A helix-borne tryptophan is the most distinctive residue of this site on an antitoxin from Actinomycetes. The surface around it combines aromatic, small and charged helical residues with a short loop. The binder is a nanobody, numbered sequentially along its chain and not by an antibody scheme. However plausible, all structures and binding effects described here are computed, not measured.

Target sequence: MGHQPPKGVQEAAQRARRWIDEGEAGDNFTDTGRERARQLANGEEVSDEVVKKMKNYFSRHAGDKDAEGFTQGGDGFPSPGRVAWDAWGGDPGERWVGTIDLDD

Starting nanobody: QLQLVESGGGLVQAGGSMRLSCAASGSISDLGMGWHRQAPGKQRELVAAIELDGYYYDDSVKGRFTISRDNTKNTVYLQMNSLKVEDTAVYYCARLEYLYSYASYWGQGTQVTVSS

Predicted starting complex, target first:
């Protein structure tokens, strides 16, 4: 089953792509990270498996929101953690996948 | 700072096997770790990874490659079986974060050459 990323998710991923292209994450962003950002930025449907990975990502990394460089306006913005957060869909992505039930 | 040093590469006949090692300068027990490879004229691509939540293998290596780690030796391994000429590449060990989307440290790489 495919899930269409909402516009807010697409916009977050587009922001991450711009940062990656501008060298904010530099050569440290992987092919996997670039592909996730590309998929979401282009509004391509994601599978249940990808939604599950997004849920896991946001759950594991919710604490990163408090780290240096994560919040706009702070020192070191945008940090690698913020670039990754937006590459995975950002706050809109976290909310979006939270509305999707993947019951067994 | 984490330093990663790959070893075990070299020349091998198609159909053969080889094991790569990645020695880390510190603990890797709770870290995402993985192997990327870069063939001539291609982009560096994720081959295999290991973390707390499981394993990843690229479709081209599933069933042939196995990633493992020994936390007591701070070492990650890539066992490569049934090697093909297409597996020829420089193999890089990496510390991976954010579900493999970011590599905070890279090794220097080790050349694997598969001859027919």
């Amino acid at each position: 089953m495919g899930h269409q990323p909402p516009k807010g998710v697409q916009e977050a991923a587009q922001r991450a792509r711009r940062w990656i292209d501008e060298g904010e994450a530099g050569d440290n962003f992987t092919d996997t990270g670039r592909e996730r950002a590309r998929q979401l930025a282009n509004g391509e449907e994601v599978s249940d498996e990808v939604v599950k990975k997004m849920k896991n990502y946001f759950s594991r990394h919710a604490g990163d929101k408090d780290a240096e460089g994560f919040t706009q306006g702070g020192d070191g913005f945008p940090s690698p953690g913020r670039v990754a957060w937006d590459a995975w869909g950002g706050d809109p992505g976290e909310r979006w996948v939270g509305t999707i039930d993947l019951d067994d | 700072q984490l330093q990663l040093v790959e070893s075990g590469g070299g020349l091998v006949q198609a159909g053969g096997s080889m094991r790569l090692s990645c020695a880390a300068s510190g603990s890797i027990s709770d870290l995402g770790m993985g192997w990327h490879r870069q063939a001539p004229g291609k982009q560096r691509e994720l081959v295999a990874a290991i973390e707390l939540d499981g394993y990843y293998y690229d479709d081209s290596v599933k069933g042939r490659f196995t990633i493992s780690r020994d936390n007591t030796k701070n070492t990650v391994y890539l066992q490569m079986n049934s090697l093909k000429v297409e597996d020829t590449a420089v193999y890089y060990c990496a510390r991976l974060e954010y579900l493999y989307s970011y590599a905070s440290y890279w090794g220097q790489g080790t050349q694997v050459t598969v001859s027919s």

The starting nanobody's third complementarity-determining region (CDR3) lays Tyr98, Leu99 and Tyr102 against the target, while the backbone of residues 100, 101 and 103 hydrogen-bonds to the target loop. Glu51 and Asp53 of CDR2 form salt bridges with target Arg60, and framework residues His36 and Leu46 hydrogen-bond to target Asp31. Each candidate is made from the best design so far, called the template, and compared with it.

## Candidate 1: S101A/Y102N

The double swap S101A/Y102N is far inferior by the score and yields no reliable pose. In the template, Ser101 bonds through its backbone to target Thr30, and Tyr102 rests on target Asn28, Phe29 and Pro80. A small, polar asparagine probably cannot replace that ring, although the two effects are not separated here.

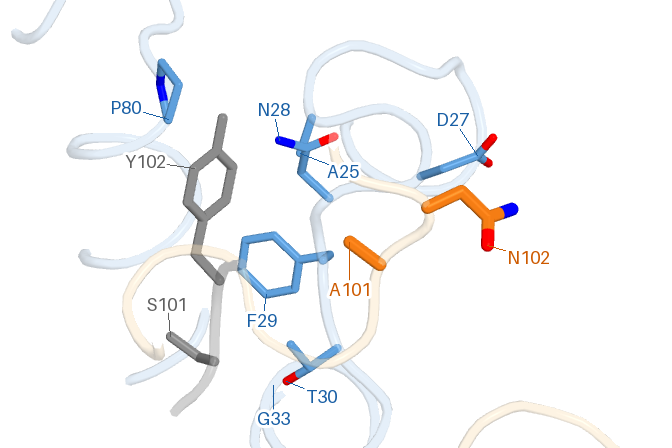
S101A/Y102N laid onto the template pose, with old side chains gray, new ones orange, and target residues, including Asn28, Phe29, Thr30 and Pro80, blue. The close-ups each come from a single predicted structure, whose polar contacts are dashed; only those that persist from model to model count as bonds in the text.

## Candidate 2: Y98A/L99R

Y98A/L99R is also far inferior, and the complex cannot be modelled with confidence. Template Tyr98 contacts target Tyr57, His61, Pro80, Gly81 and Ala84, while Leu99 meets target Lys53, Tyr57 and Trp88. Alanine removes a broad aromatic surface and arginine brings positive charge toward a lysine, so either could be responsible.

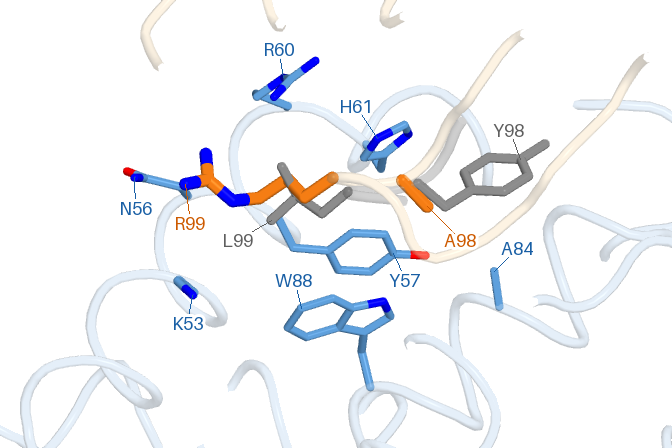
Y98A/L99R laid onto the template pose near target Lys53, Tyr57, His61 and Trp88.

## Candidate 3: L99F/A103V

By the score, L99F/A103V is greatly inferior, with no dependable placement on the target. A rigid ring may fit poorly where Leu99 lies against target Tyr57 and Trp88. Valine, meanwhile, adds branching beside the backbone hydrogen bond from Ala103 to target Asn28.

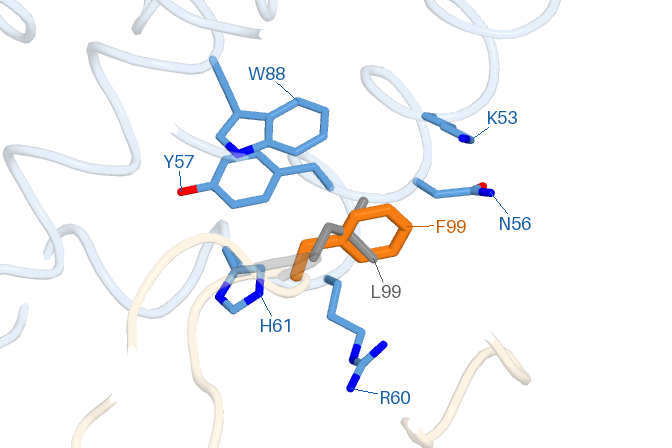
The L99F swap among target Lys53, Tyr57, Arg60 and Trp88.

## Candidate 4: E51Y/Y102L

Changing CDR2 and CDR3 together in E51Y/Y102L gives a far inferior candidate whose pose is uncertain. The first swap removes a carboxylate paired with target Arg60, and the second removes the ring lying on target Phe29 and Pro80. Their shares of the loss are unknown.

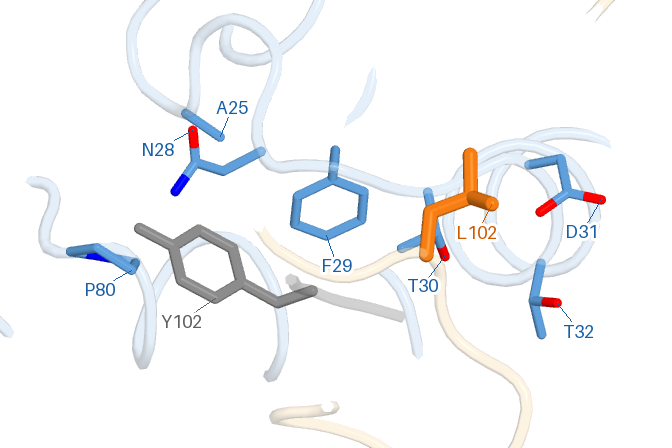
Y102L overlaid on the template pose beside target Asn28, Phe29 and Pro80.

## Candidate 5: L96Y

The single CDR3 swap L96Y is far inferior by the score, and no convincing complex emerges. Leu96 only grazes target Thr30, so lost contacts do not explain the result. The larger tyrosine may disturb the shape of CDR3.

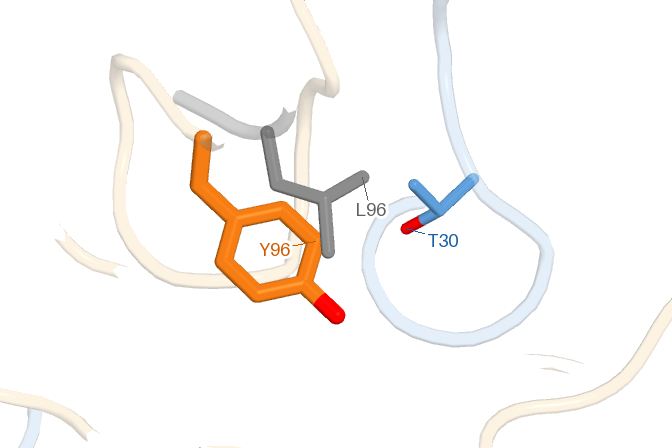
L96Y shown with target Thr30.

## Candidate 6: Y100W/A103M

Y100W/A103M proves greatly inferior and leaves the pose unresolved. Both CDR3 positions engage the target through their backbones, Tyr100 with target Thr30 and Ala103 with target Asn28. Extra bulk at either might prevent so close an approach.

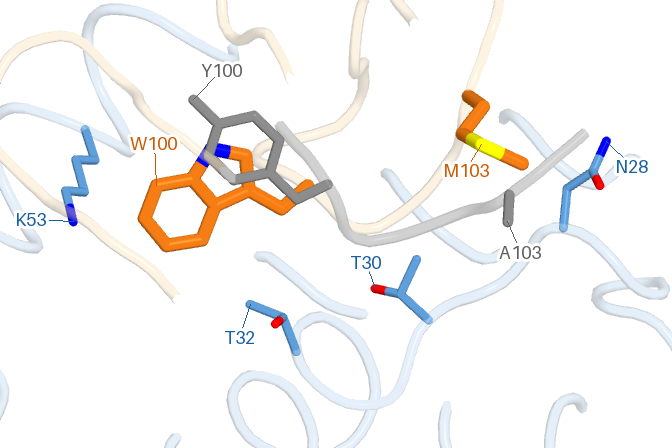
Y100W/A103M beside target Asn28, Thr30, Thr32 and Lys53.

## Candidate 7: L99M

L99M is superior by the score and becomes the template. Methionine keeps leucine's contacts with target Lys53, Tyr57 and Trp88 and also reaches Asn56. Elsewhere, framework Trp106 gains a hydrogen bond to the backbone of target Asp27. A flexible, unbranched hydrophobic chain plausibly follows the two aromatic rings more closely than leucine does.

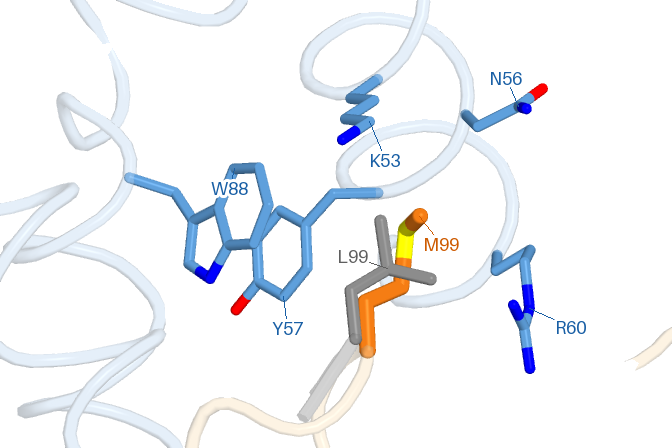
L99M among target Lys53, Asn56, Tyr57 and Trp88.

## Candidate 8: S101W

Against this new template, S101W is far inferior and has no trustworthy pose. Ser101 here hydrogen-bonds to target Trp88 in addition to its backbone bonds with target Thr30. An indole is probably too large for the space between them.

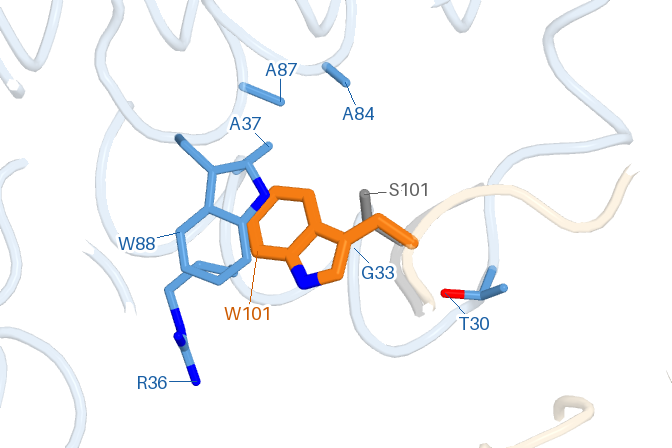
S101W surrounded by target Thr30, Gly33, Ala84 and Trp88.

## Candidate 9: M33L/Y100H

The pair M33L/Y100H is superior by the score, and both swaps are carried forward. CDR1 residue 33 makes no persistent target contact before or after. His100 retains the backbone bond to target Thr30 and now leans on target Thr32, which may suit a smaller polar ring. Binder Asp53 gains a hydrogen bond to target Asn56 as Met99 loses contact with that residue, and binder Trp106 settles against Thr30. Neither swap can be credited alone.

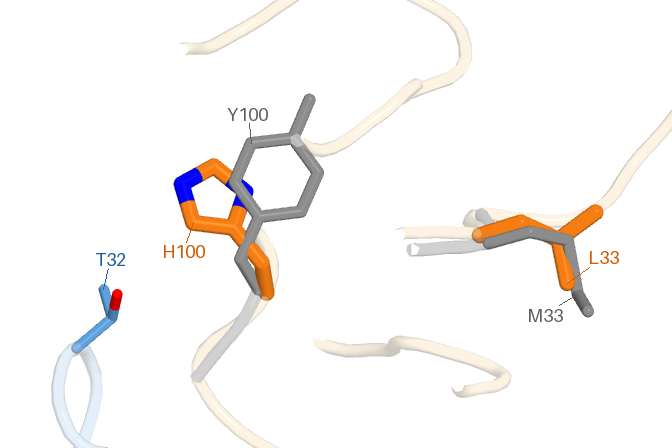
M33L/Y100H shown with target Thr32.

## Candidate 10: Y102I

With Y102I, the candidate is far inferior and cannot be placed reliably. This swap isolates the tyrosine that covers target Asn28, Phe29 and Pro80. Hydrophobicity alone appears insufficient, perhaps because a short, branched chain cannot span that surface.

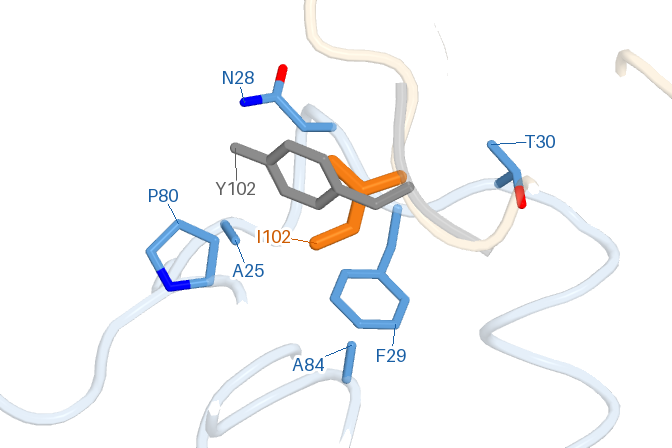
Y102I facing target Asn28, Phe29 and Pro80.

## Candidate 11: A103V

On its own, A103V is greatly inferior by the score, again without a credible pose. Template Ala103 holds target Asn28 through backbone hydrogen bonds. Valine has the same backbone groups, so the likely difficulty is crowding or a changed loop conformation. This swap could therefore account for candidate 3, leaving the effect of Phe99 open.

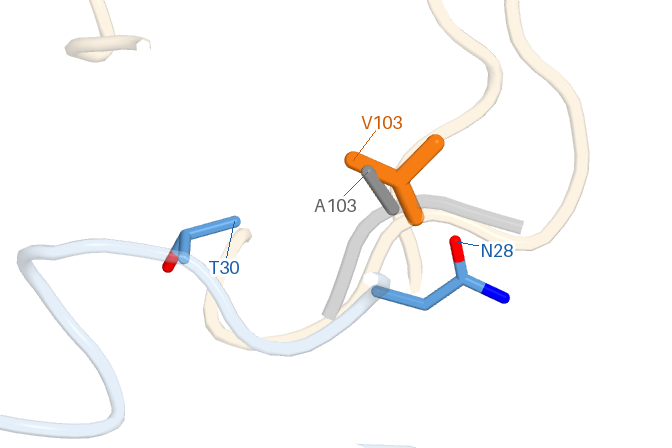
A103V next to target Asn28 and Thr30.

## Candidate 12: Y98T

Y98T is far inferior, and its position on the target is uncertain. The template's tyrosine lies among target Tyr57, His61, Pro80, Gly81 and Ala84, and hydrogen-bonds to the Gly81 backbone. Threonine keeps a hydroxyl but presumably lacks both the reach for that bond and the area to fill the space.

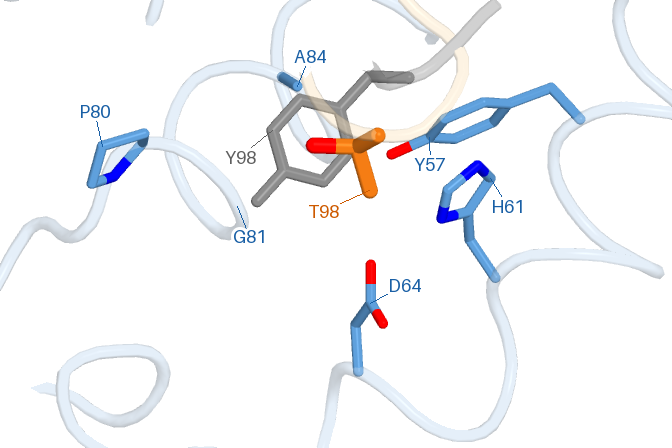
Y98T laid onto the template pose among target Tyr57, His61, Pro80 and Gly81.

## Candidate 13: M99L/H100F

By the score, M99L/H100F is far inferior, although the complex is still modelled. Leucine keeps target Tyr57 and Trp88 but touches Lys53 where the template's methionine touches Arg60. Phenylalanine preserves histidine's contacts with target Thr30 and Thr32.

Further away, hydrogen bonds are lost from binder Asp53, Tyr98 and Ala103 to target Asn56, Gly81 and Asn28, respectively, while binder Tyr102 gains one to Asn28. Seemingly conservative swaps may thus shift the seating of the wider interface.

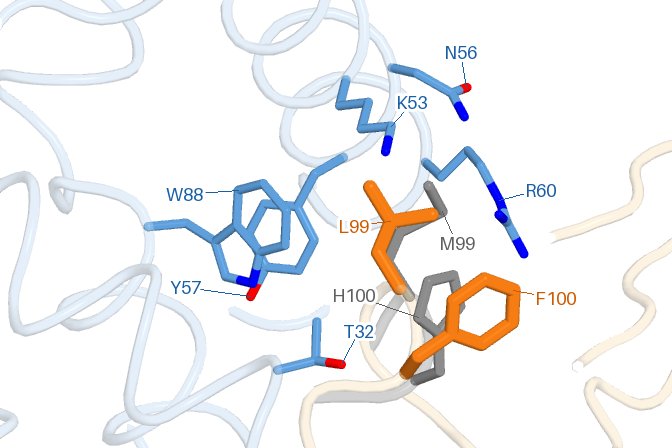
M99L/H100F near target Thr32, Lys53, Tyr57, Arg60 and Trp88.

## Candidate 14: Y102A

The truncation Y102A is far inferior and gives no dependable complex. A methyl group can offer little of the ring's contact with target Asn28, Phe29 and Pro80, which supports a need for a large side chain here.

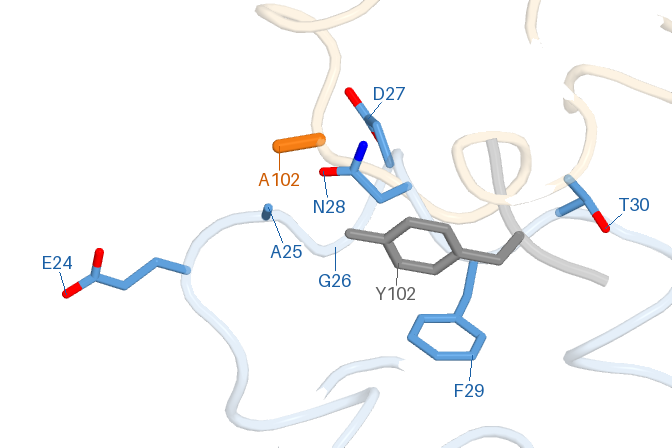
Y102A overlaid on the template pose beside target Ala25, Asn28 and Phe29.

## Candidate 15: L31N/L52D

L31N/L52D is greatly inferior by the score. CDR1 residue 31 has no lasting target contact in either form. In CDR2, Leu52 only brushes target Arg60, whereas Asp52 forms a salt bridge with it. However, the bridge from binder Glu51 disappears, and Met99 regains contact with target Asn56. A third neighbouring carboxylate may merely compete for the arginine, though an indirect effect of Asn31 cannot be excluded.

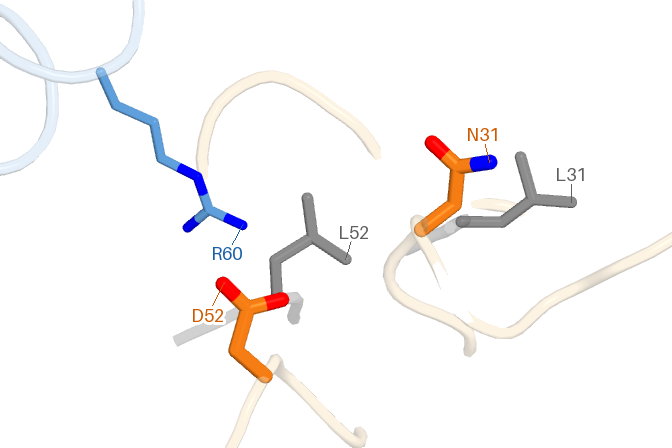
L31N/L52D shown with target Arg60.

## Candidate 16: S101V

S101V is superior by the score and is adopted as the template. The backbone bonds to target Thr30 remain. Valine gives up serine's hydrogen bond to target Trp88 but stays against that ring, and adds contacts with target Thr32, Gly33 and Ala84. This suggests a small pocket that rewards a snug nonpolar group more than a hydroxyl.

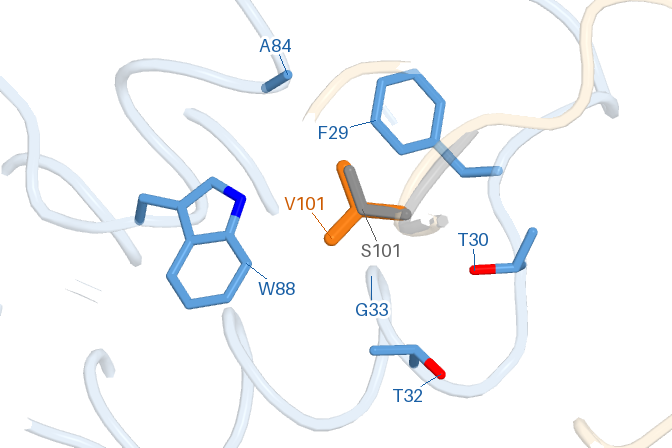
S101V among target Thr30, Thr32, Gly33, Ala84 and Trp88.

## Candidate 17: Y102M

Y102M is inferior by the score, though less severely than the other swaps at this position. Methionine still covers target Asn28, Phe29 and Pro80, but neighbouring Val101 trades contact with target Thr32 for Phe29. Binder His36 loses its hydrogen bond to target Asp31, and Ala103 loses one to target Asn28. A long, flexible chain seems to replace the ring only in part.

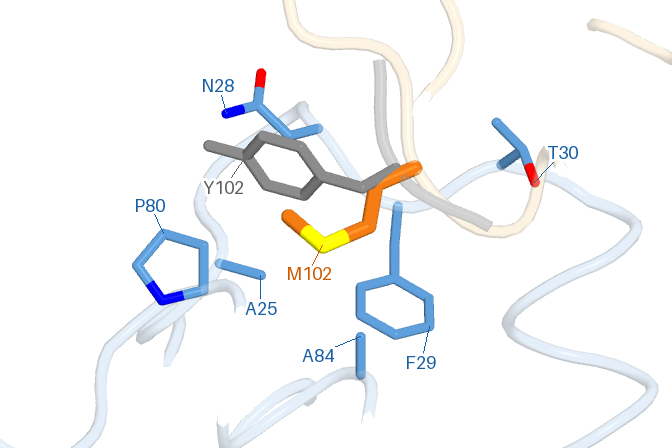
Y102M against target Asn28, Phe29 and Pro80.

## Candidate 18: V101N

The polar swap V101N is far inferior. Asparagine keeps the backbone bonds to target Thr30, touches Gly33 and Trp88, and adds a hydrogen bond to the Gly33 backbone, but it loses target Thr32 and Ala84. Binder Asp53 and Tyr98 also lose hydrogen bonds to target Asn56 and Trp88, respectively, and binder Tyr56 leaves target Lys53. The new bond apparently cannot repay the poorer fit.

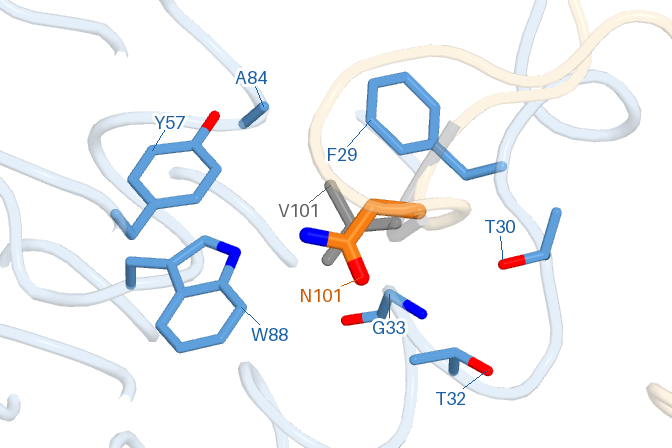
V101N among target Thr30, Gly33, Ala84 and Trp88.

## Candidate 19: L52N/V101D

L52N/V101D is far inferior by the score, with no reliable pose. Leu52 makes only glancing contact with target Arg60, whereas Val101 fills the pocket beside target Ala84 and Trp88. Burying a charge there is the likelier cause, but the pair does not isolate it.

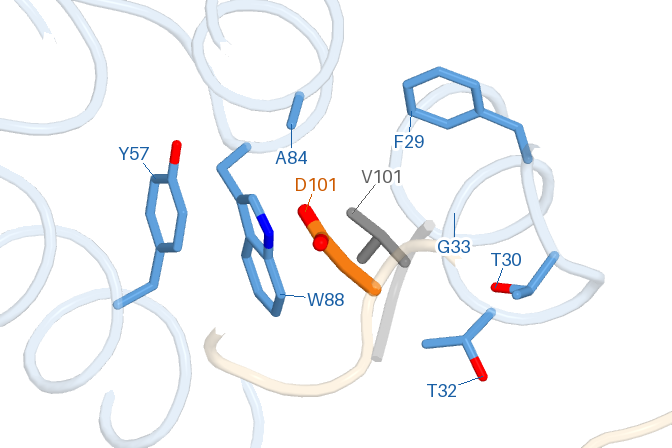
V101D laid onto the template pose near target Thr32, Gly33, Ala84 and Trp88.

## The resulting design and the target's preferences

Candidate 16 is the best of the series. It carries M33L/L99M/Y100H/S101V and is far superior to the starting nanobody by the score.

Final sequence: QLQLVESGGGLVQAGGSMRLSCAASGSISDLGLGWHRQAPGKQRELVAAIELDGYYYDDSVKGRFTISRDNTKNTVYLQMNSLKVEDTAVYYCARLEYMHVYASYWGQGTQVTVSS

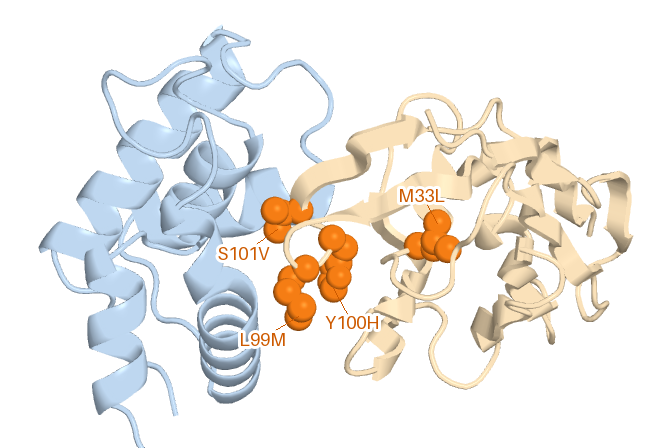
The whole final complex, with the target pale blue, the binder pale orange, and the side chains that differ from the start as orange spheres.

The predictions favor an interface carried by CDR3 residues 98 to 103, with the backbone at 100, 101 and 103 bonded to target Thr30 and Asn28. They favor tyrosine at 98, against target His61 and Gly81, and at 102, over target Phe29 and Pro80. Around target Trp88, they prefer flexible methionine at 99 and compact, nonpolar valine at 101. Position 103 is best kept as alanine, while histidine at 100 is supported only in combination with Leu33. Outside CDR3, the favored design pairs acidic Glu51 and Asp53 with target Arg60, rests Tyr56 on target Lys53, and meets target Thr30 and Asp31 with framework residues.

The predictions disfavor replacing either interface tyrosine of CDR3 with the nonaromatic residues tried, enlarging positions 96 or 103, or placing a bulky ring or an amide at 101. Charge at 99 or 101 and an extra acid at 52 also look unfavorable, although that evidence comes only from paired swaps. On this surface, predicted binding seems to depend more on closely fitting side chains than on an added hydrogen bond or salt bridge.